Client: The target is a DUF2188 domain-containing protein from Hyphomicrobiales: MVTVQSGRHTYYVVQSFSLADGGYVMDKPIEARSEEAALAAARRLAVTKAVTLAFSRAGDPATGEFDGAVLIFSNGELPEELAGALGV

The starting nanobody is: QVQLQESGGGLVQPGGSLRLSCAASGFTFSDYWMSWVRQAPGEGREWVSDISKSGKDKFYADSVKGRFTIARDNVKNTLYLLMDSLKSDDTAVYYCARSKEPVLIYGGLPADHWGQGTQVTVSS

A model of the two together, with the target as the first chain:
Amino acid sequence: MVTVQSGRHTYYVVQSFSLADGGYVMDKPIEARSEEAALAAARRLAVTKAVTLAFSRAGDPATGEFDGAVLIFSNGELPEELAGALGV
Amino acid sequence: QVQLQESGGGLVQPGGSLRLSCAASGFTFSDYWMSWVRQAPGEGREWVSDISKSGKDKFYADSVKGRFTIARDNVKNTLYLLMDSLKSDDTAVYYCARSKEPVLIYGGLPADHWGQGTQVTVSS
């Protein structure tokens, strides 16, 4: 089943990170089908990852115009400027 | 006009090093997150690294951890990628990109401007 909508679409993303010397190592982001799916995936990853985030973004891929990220879940100590970008 | 111009690519042997530069103009450089993204022949784009506006927070893909270092000079409006211990898998065109928010926050391509790219080729 294709769920892509014309016009504006909301994306749900899960990202996780490991600490390393000189910065953070980021896992490949996971796109989830729903807020509930993103939250479930993020909670699972948070068991083993230093930092885990789930967030949503609404936007129009045809125009490239997107709203700011809306945080659904965070676990672990966020990098300072990333926390600032997320509004936390 | 916003411009991003990459340089420093070339041919290098496995185990070698290169430093890529991206000269930025036409905008307030320190207002943007900056990224390196690469594209190998016949493949999609692969995110490599992000750096925060101040340069304090740095993020790397697992494939390059411990080998690549991202840096920026907000006085000279230049982004860098220091690449060590290069492997054949690192062969790609490397692009710099700017974004108002971290590129690592997926949900679309937050990068709103890209450079033309610089070729890195790792072969014996």

Consultant: All structures and binding effects here are computed, and none has been tested experimentally.

Client: Numbering each chain sequentially, take binder mutations S54Y+G107M+G108A. S54 hydrogen-bonds to target E81, while neither glycine has a steady contact. Is this candidate predicted to bind better?

Consultant: No, predicted comparable, so the start remains our reference. Y54 keeps the backbone bond to E81 and trades the side-chain bond for packing. M107 reaches target Y11, and A108 grazes target G64.

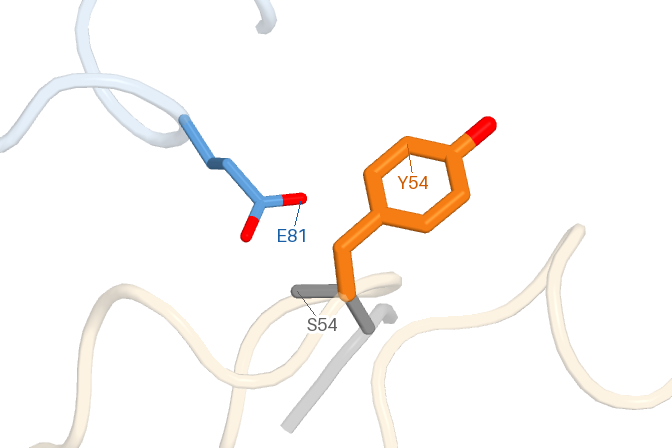
S54Y beside target E81, with the old side chain gray, the new one orange and target residues blue. Each close-up shows one of several predicted models, with close polar atoms joined by dashes; only those that persist from model to model count as bonds in the text.

Client: Binder K53 bonds through its backbone to target E81, G107 has no steady partner, and P110 brushes target R57. What does K53H+G107W+P110Q do?

Consultant: Nothing notable; predicted binding holds steady. H53 adds a bond to E81 and W107 meets target V13 and E31, but losses, including binder E101's salt bridge to target R57, may offset that.

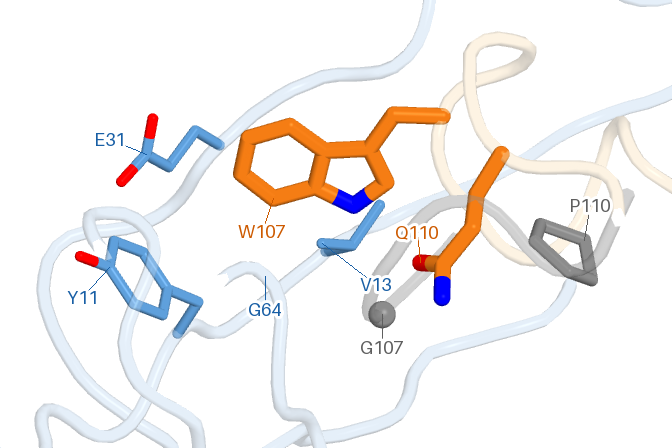
G107W+P110Q near target Y11, V13, E31 and G64, with the old binder laid onto the new pose.

Client: Binder Y106 touches target V13 and hydrogen-bonds to target E31. True or false: Y106F binds less tightly than the reference.

Consultant: False; predicted binding is roughly equal. Without its hydroxyl, the ring lies against target F55 and R57 instead, perhaps an even exchange.

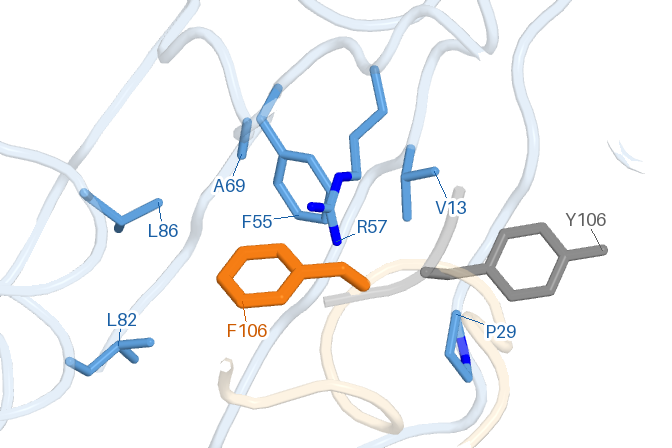
Y106F with target residues including V13, F55 and R57.

Client: Both binder S52 and S54 hydrogen-bond to target E81, and Y106 to target E31. How does binding shift, if at all, with S52R+S54A+Y106I?

Consultant: The prediction shifts sharply downward, and no reliable pose emerges. Arginine may crowd the spot where the small S52 meets E81, but no single mutation can be blamed.

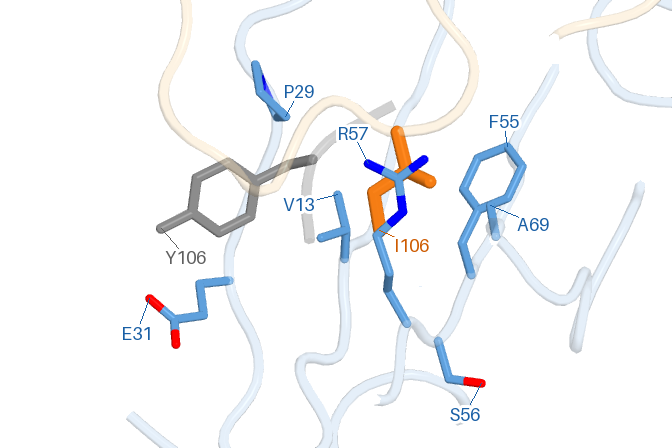
Y106I with target residues including V13, E31 and F55.

Client: Consider S54T+K58R+Y106R. Binder S54 bonds to target E81, K58 pairs backbones with target Y24, and Y106 meets target V13 and E31. Is this bad news?

Consultant: Neither good nor bad, by prediction. T54 and R58 preserve the old bonds, and R58 adds target G22. R106 loses the ring's contacts but gains a backbone bond to target R57, possibly compensating.

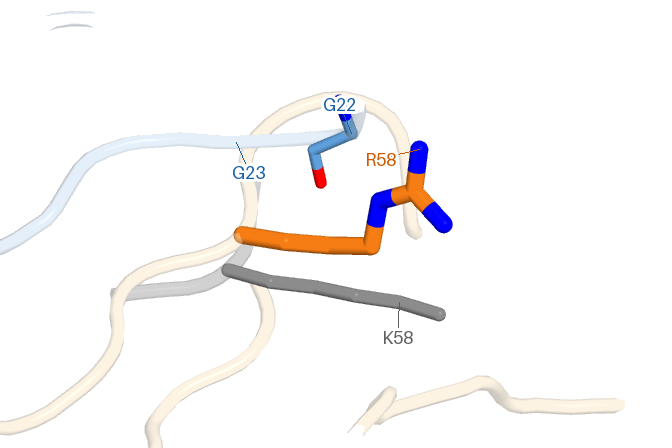
K58R beside target G22 and G23.

Client: Binder D57 rests on target P79 and bonds to the backbone of target E80 and E81, despite E81's like charge. How would you describe the impact of D57L?

Consultant: Strongly negative in the prediction, with no dependable pose. Those glutamates begin a helix, where exposed backbone NH groups tend to welcome a carboxylate. Leucine probably cannot fill that role.

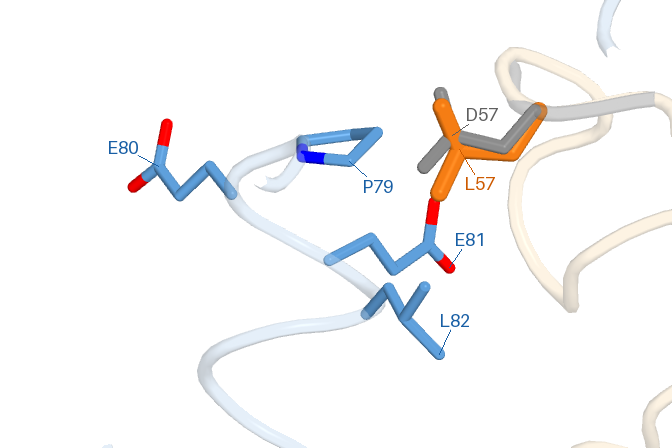
D57L beside target P79, E80, E81 and L82.

Client: Binder K58 pairs its backbone with target Y24. Is K58L predicted to be the better binder?

Consultant: No, predicted comparable, although binder E101 loses its salt bridge. The backbone pairing survives, as with arginine, suggesting that this side chain matters little.

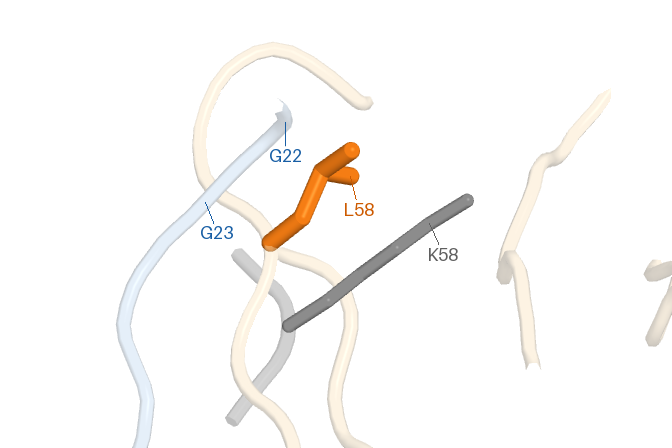
K58L beside target G22 and G23.

Client: Binder F59 nestles among target F17, Y24, P79 and L82. What does F59Y do?

Consultant: It weakens predicted binding. The ring exchanges target P79 for M26, and binder D57 loses its bond to target E81. The hydroxyl may fit poorly in this largely nonpolar patch.

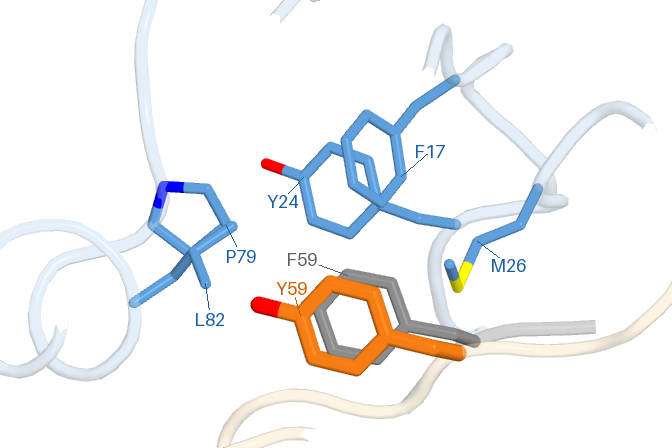
F59Y among target F17, Y24, M26, P79 and L82.

Client: Binder G107, in CDR3, makes no lasting contact. True or false: G107L binds less tightly.

Consultant: False; it is predicted to bind more tightly and becomes the reference. Leucine covers target strand residues Y11 and V13, probably burying nonpolar surface. Methionine and tryptophan reached this area without a net gain, so either shape matters or their accompanying mutations masked a benefit.

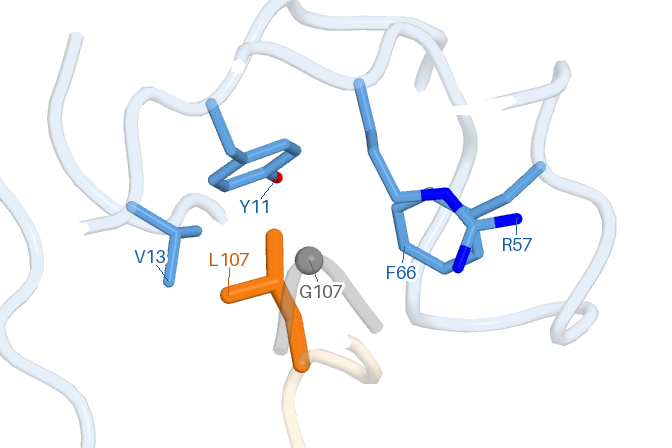
G107L with target Y11, V13, R57 and F66.

Client: Binder I105 now touches target Q15 and F55, with a backbone bond to Q15. How does binding shift with I105L?

Consultant: Predicted binding doesn't shift. L105 gives up Q15, keeps F55 and adds target L82 and L86, apparently a balanced trade.

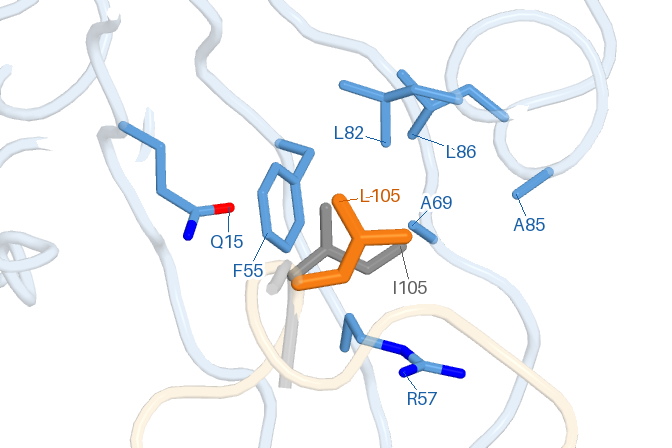
I105L with target residues including Q15, F55, L82 and L86.

Client: Binder D57 still meets target P79 and the backbone of E80 and E81. Is D57F bad news?

Consultant: Yes, very bad for predicted binding, and no convincing pose remains. Like leucine, phenylalanine is bulkier and nonpolar, which likely suits this helix end poorly.

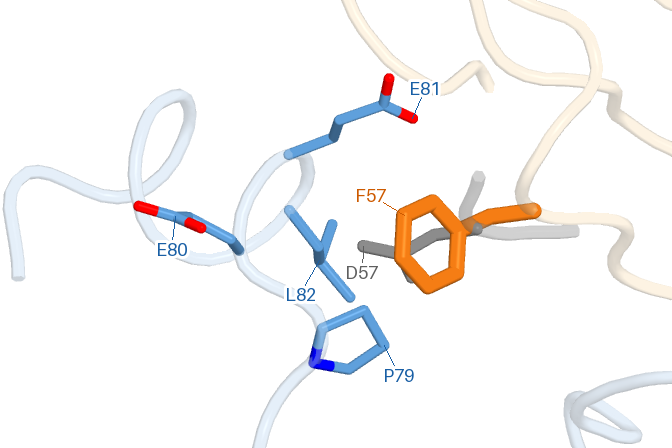
D57F beside target P79, E80, E81 and L82.

Client: Binder S54 bonds to target E81 through backbone and side chain. What is the impact of S54K?

Consultant: Negligible, by prediction. Lysine keeps the backbone bond and lies against E81 without forming a salt bridge. Together with the tyrosine result, this suggests the serine hydroxyl is dispensable.

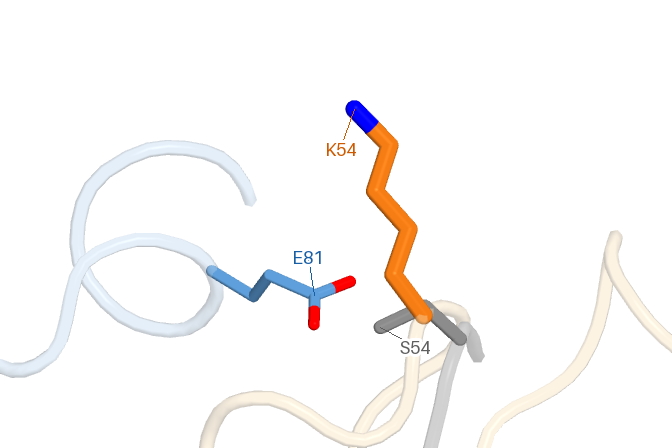
S54K beside target E81.

Client: Binder L104 contacts target M26 and L82, and its backbone bonds to target Q15. Is L104T predicted to bind better?

Consultant: Yes, predicted better, and it joins G107L in the reference. T104 loses the Q15 bond but adds target F17. Binder I105 gains target L86 and a backbone bond to target R57, while L107 gains target F66. The benefit may come from the loop settling differently.

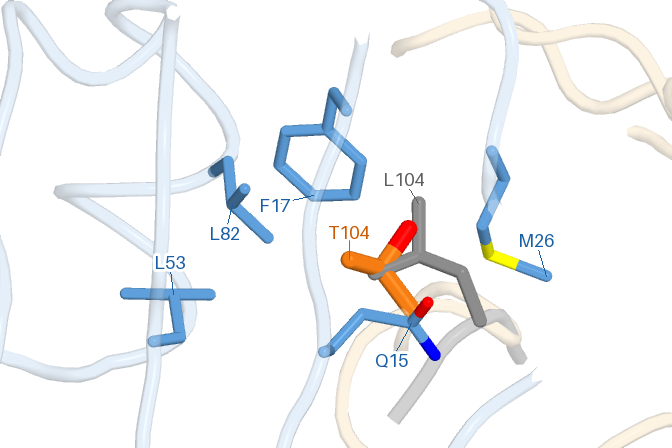
L104T with target Q15, F17, M26, L53 and L82.

Client: Binder K56 forms a salt bridge with target E80, S99 has no steady contact, and T104 touches target F17, M26 and L82. What does K56Y+S99T+T104L do?

Consultant: It strengthens predicted binding and becomes the reference. Y56 only skims target E81, and T99 has no steady partner. The restored L104 occupies a different site, against target F55, A69 and L86, with a backbone bond to target R57. Binder V103 now bonds to target Q15, while binder D57 loses its helix bonds.

CDR3 seems to have repositioned. Since leucine previously fared worse than threonine, its value probably depends on the other mutations, whose contacts don't explain the gain.

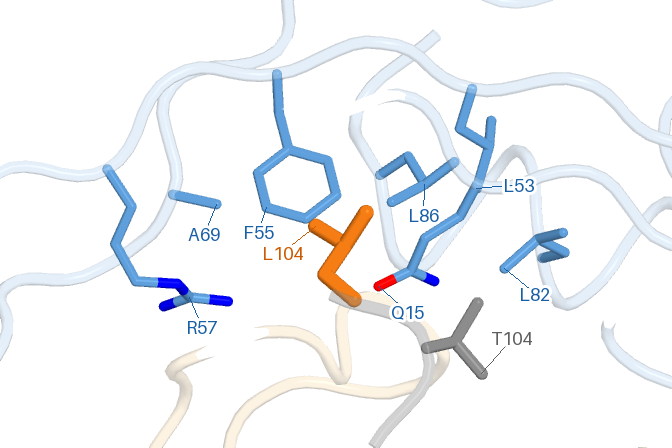
T104L with target residues including F55, R57, A69 and L86.

Client: Binder E101 forms a salt bridge with target R57 and bonds to target A69. L107 touches target Y11 and F66, and G108 grazes R57. True or false: E101K+L107R+G108D binds less tightly.

Consultant: True, far less tightly in the prediction. K101 loses both interactions, though R107 retains its neighbors and D108 makes a backbone bond to R57. Binder L104 and Y106 each lose backbone bonding. Reversing the charge facing R57 is a plausible cause, but it isn't isolated.

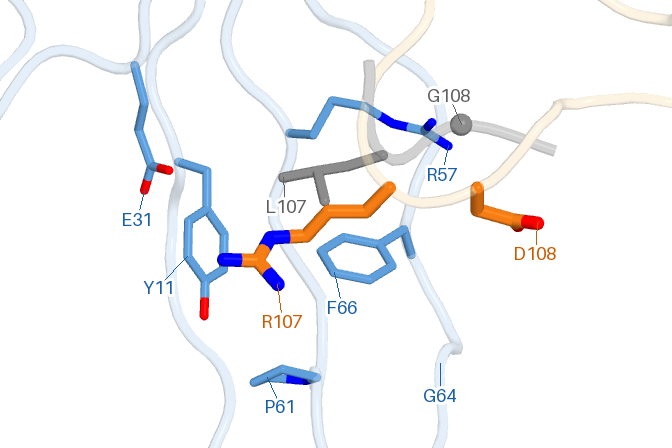
L107R+G108D with target residues including Y11, R57 and F66.

Client: In this reference, binder D57 merely rests on target P79, near the like-charged E81. How does binding shift with D57L now?

Consultant: Steeply downward in the prediction, with no trustworthy pose. Lost hydrogen bonds therefore can't be the whole explanation. Aspartate's size, polarity or charge may itself matter at the helix end.

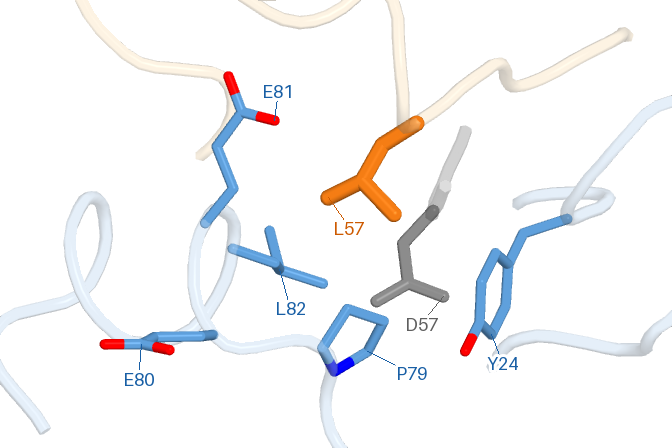
D57L with target Y24, P79, E80, E81 and L82.

Client: Binder F59 sits against target F17, Y24 and L82. Is F59M bad news?

Consultant: Yes, predicted binding is far worse and the pose is uncertain. Methionine is nonpolar but flexible, so this patch probably prefers a rigid ring and, judging by tyrosine, one without a hydroxyl.

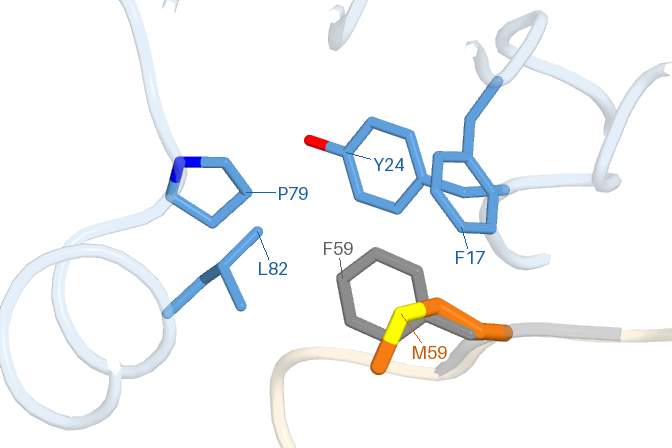
F59M laid onto the earlier design's pose, with target F17, Y24, P79 and L82.

Client: Binder S54 bonds to target E81, D57 touches target P79, and E101 engages target R57 and A69. How would you describe the impact of S54Y+D57S+E101D?

Consultant: Strongly negative, by prediction, with no reliable pose to inspect. S54Y was tolerated in another combination, so suspicion falls on removing D57 or shortening E101, though neither is isolated.

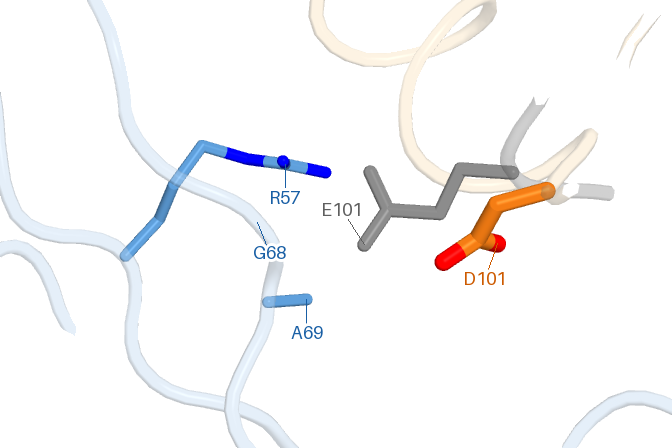
E101D laid onto the earlier design's pose, with target R57, G68 and A69.

Client: Which candidate is best overall?

Consultant: The one carrying K56Y+S99T+G107L, predicted to bind far better than the start, with a confidently modelled interface: QVQLQESGGGLVQPGGSLRLSCAASGFTFSDYWMSWVRQAPGEGREWVSDISKSGYDKFYADSVKGRFTIARDNVKNTLYLLMDSLKSDDTAVYYCARTKEPVLIYLGLPADHWGQGTQVTVSS

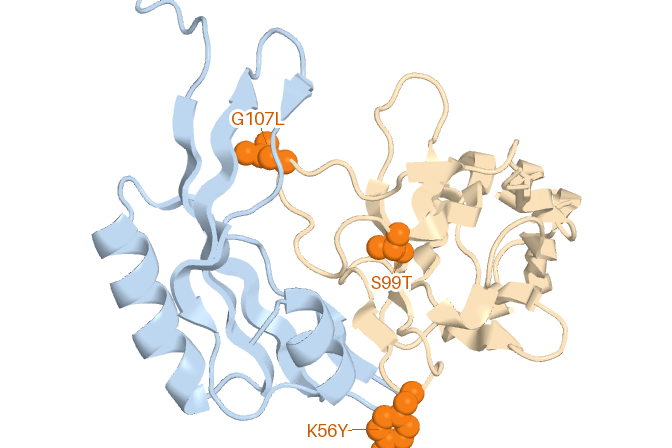
The final complex, with the target pale blue, the binder pale orange and side chains differing from the start as orange spheres.

Client: What does this target want from a binder?

Consultant: The predictions favor aspartate at binder position 57 by the target helix, and phenylalanine at 59 against target F17, Y24 and L82. Binder W33 and S52 hold target E81, while the backbones of K58 and Y60 pair with the target strand at Y24 and M26. Binder positions 54 and 58 tolerate varied side chains.

In CDR3, they favor leucine at 107 against target Y11 and F66, and probably glutamate at 101 facing target R57. Binder residues 103 to 106 supply nonpolar packing and backbone bonds to target Q15 and R57, with the best choice at 104 depending on context.

They argue against bulky nonpolar residues at binder 57, and tyrosine or methionine at 59. Less certainly, because these came in combinations, they disfavor arginine at 52 and charge reversal at 101.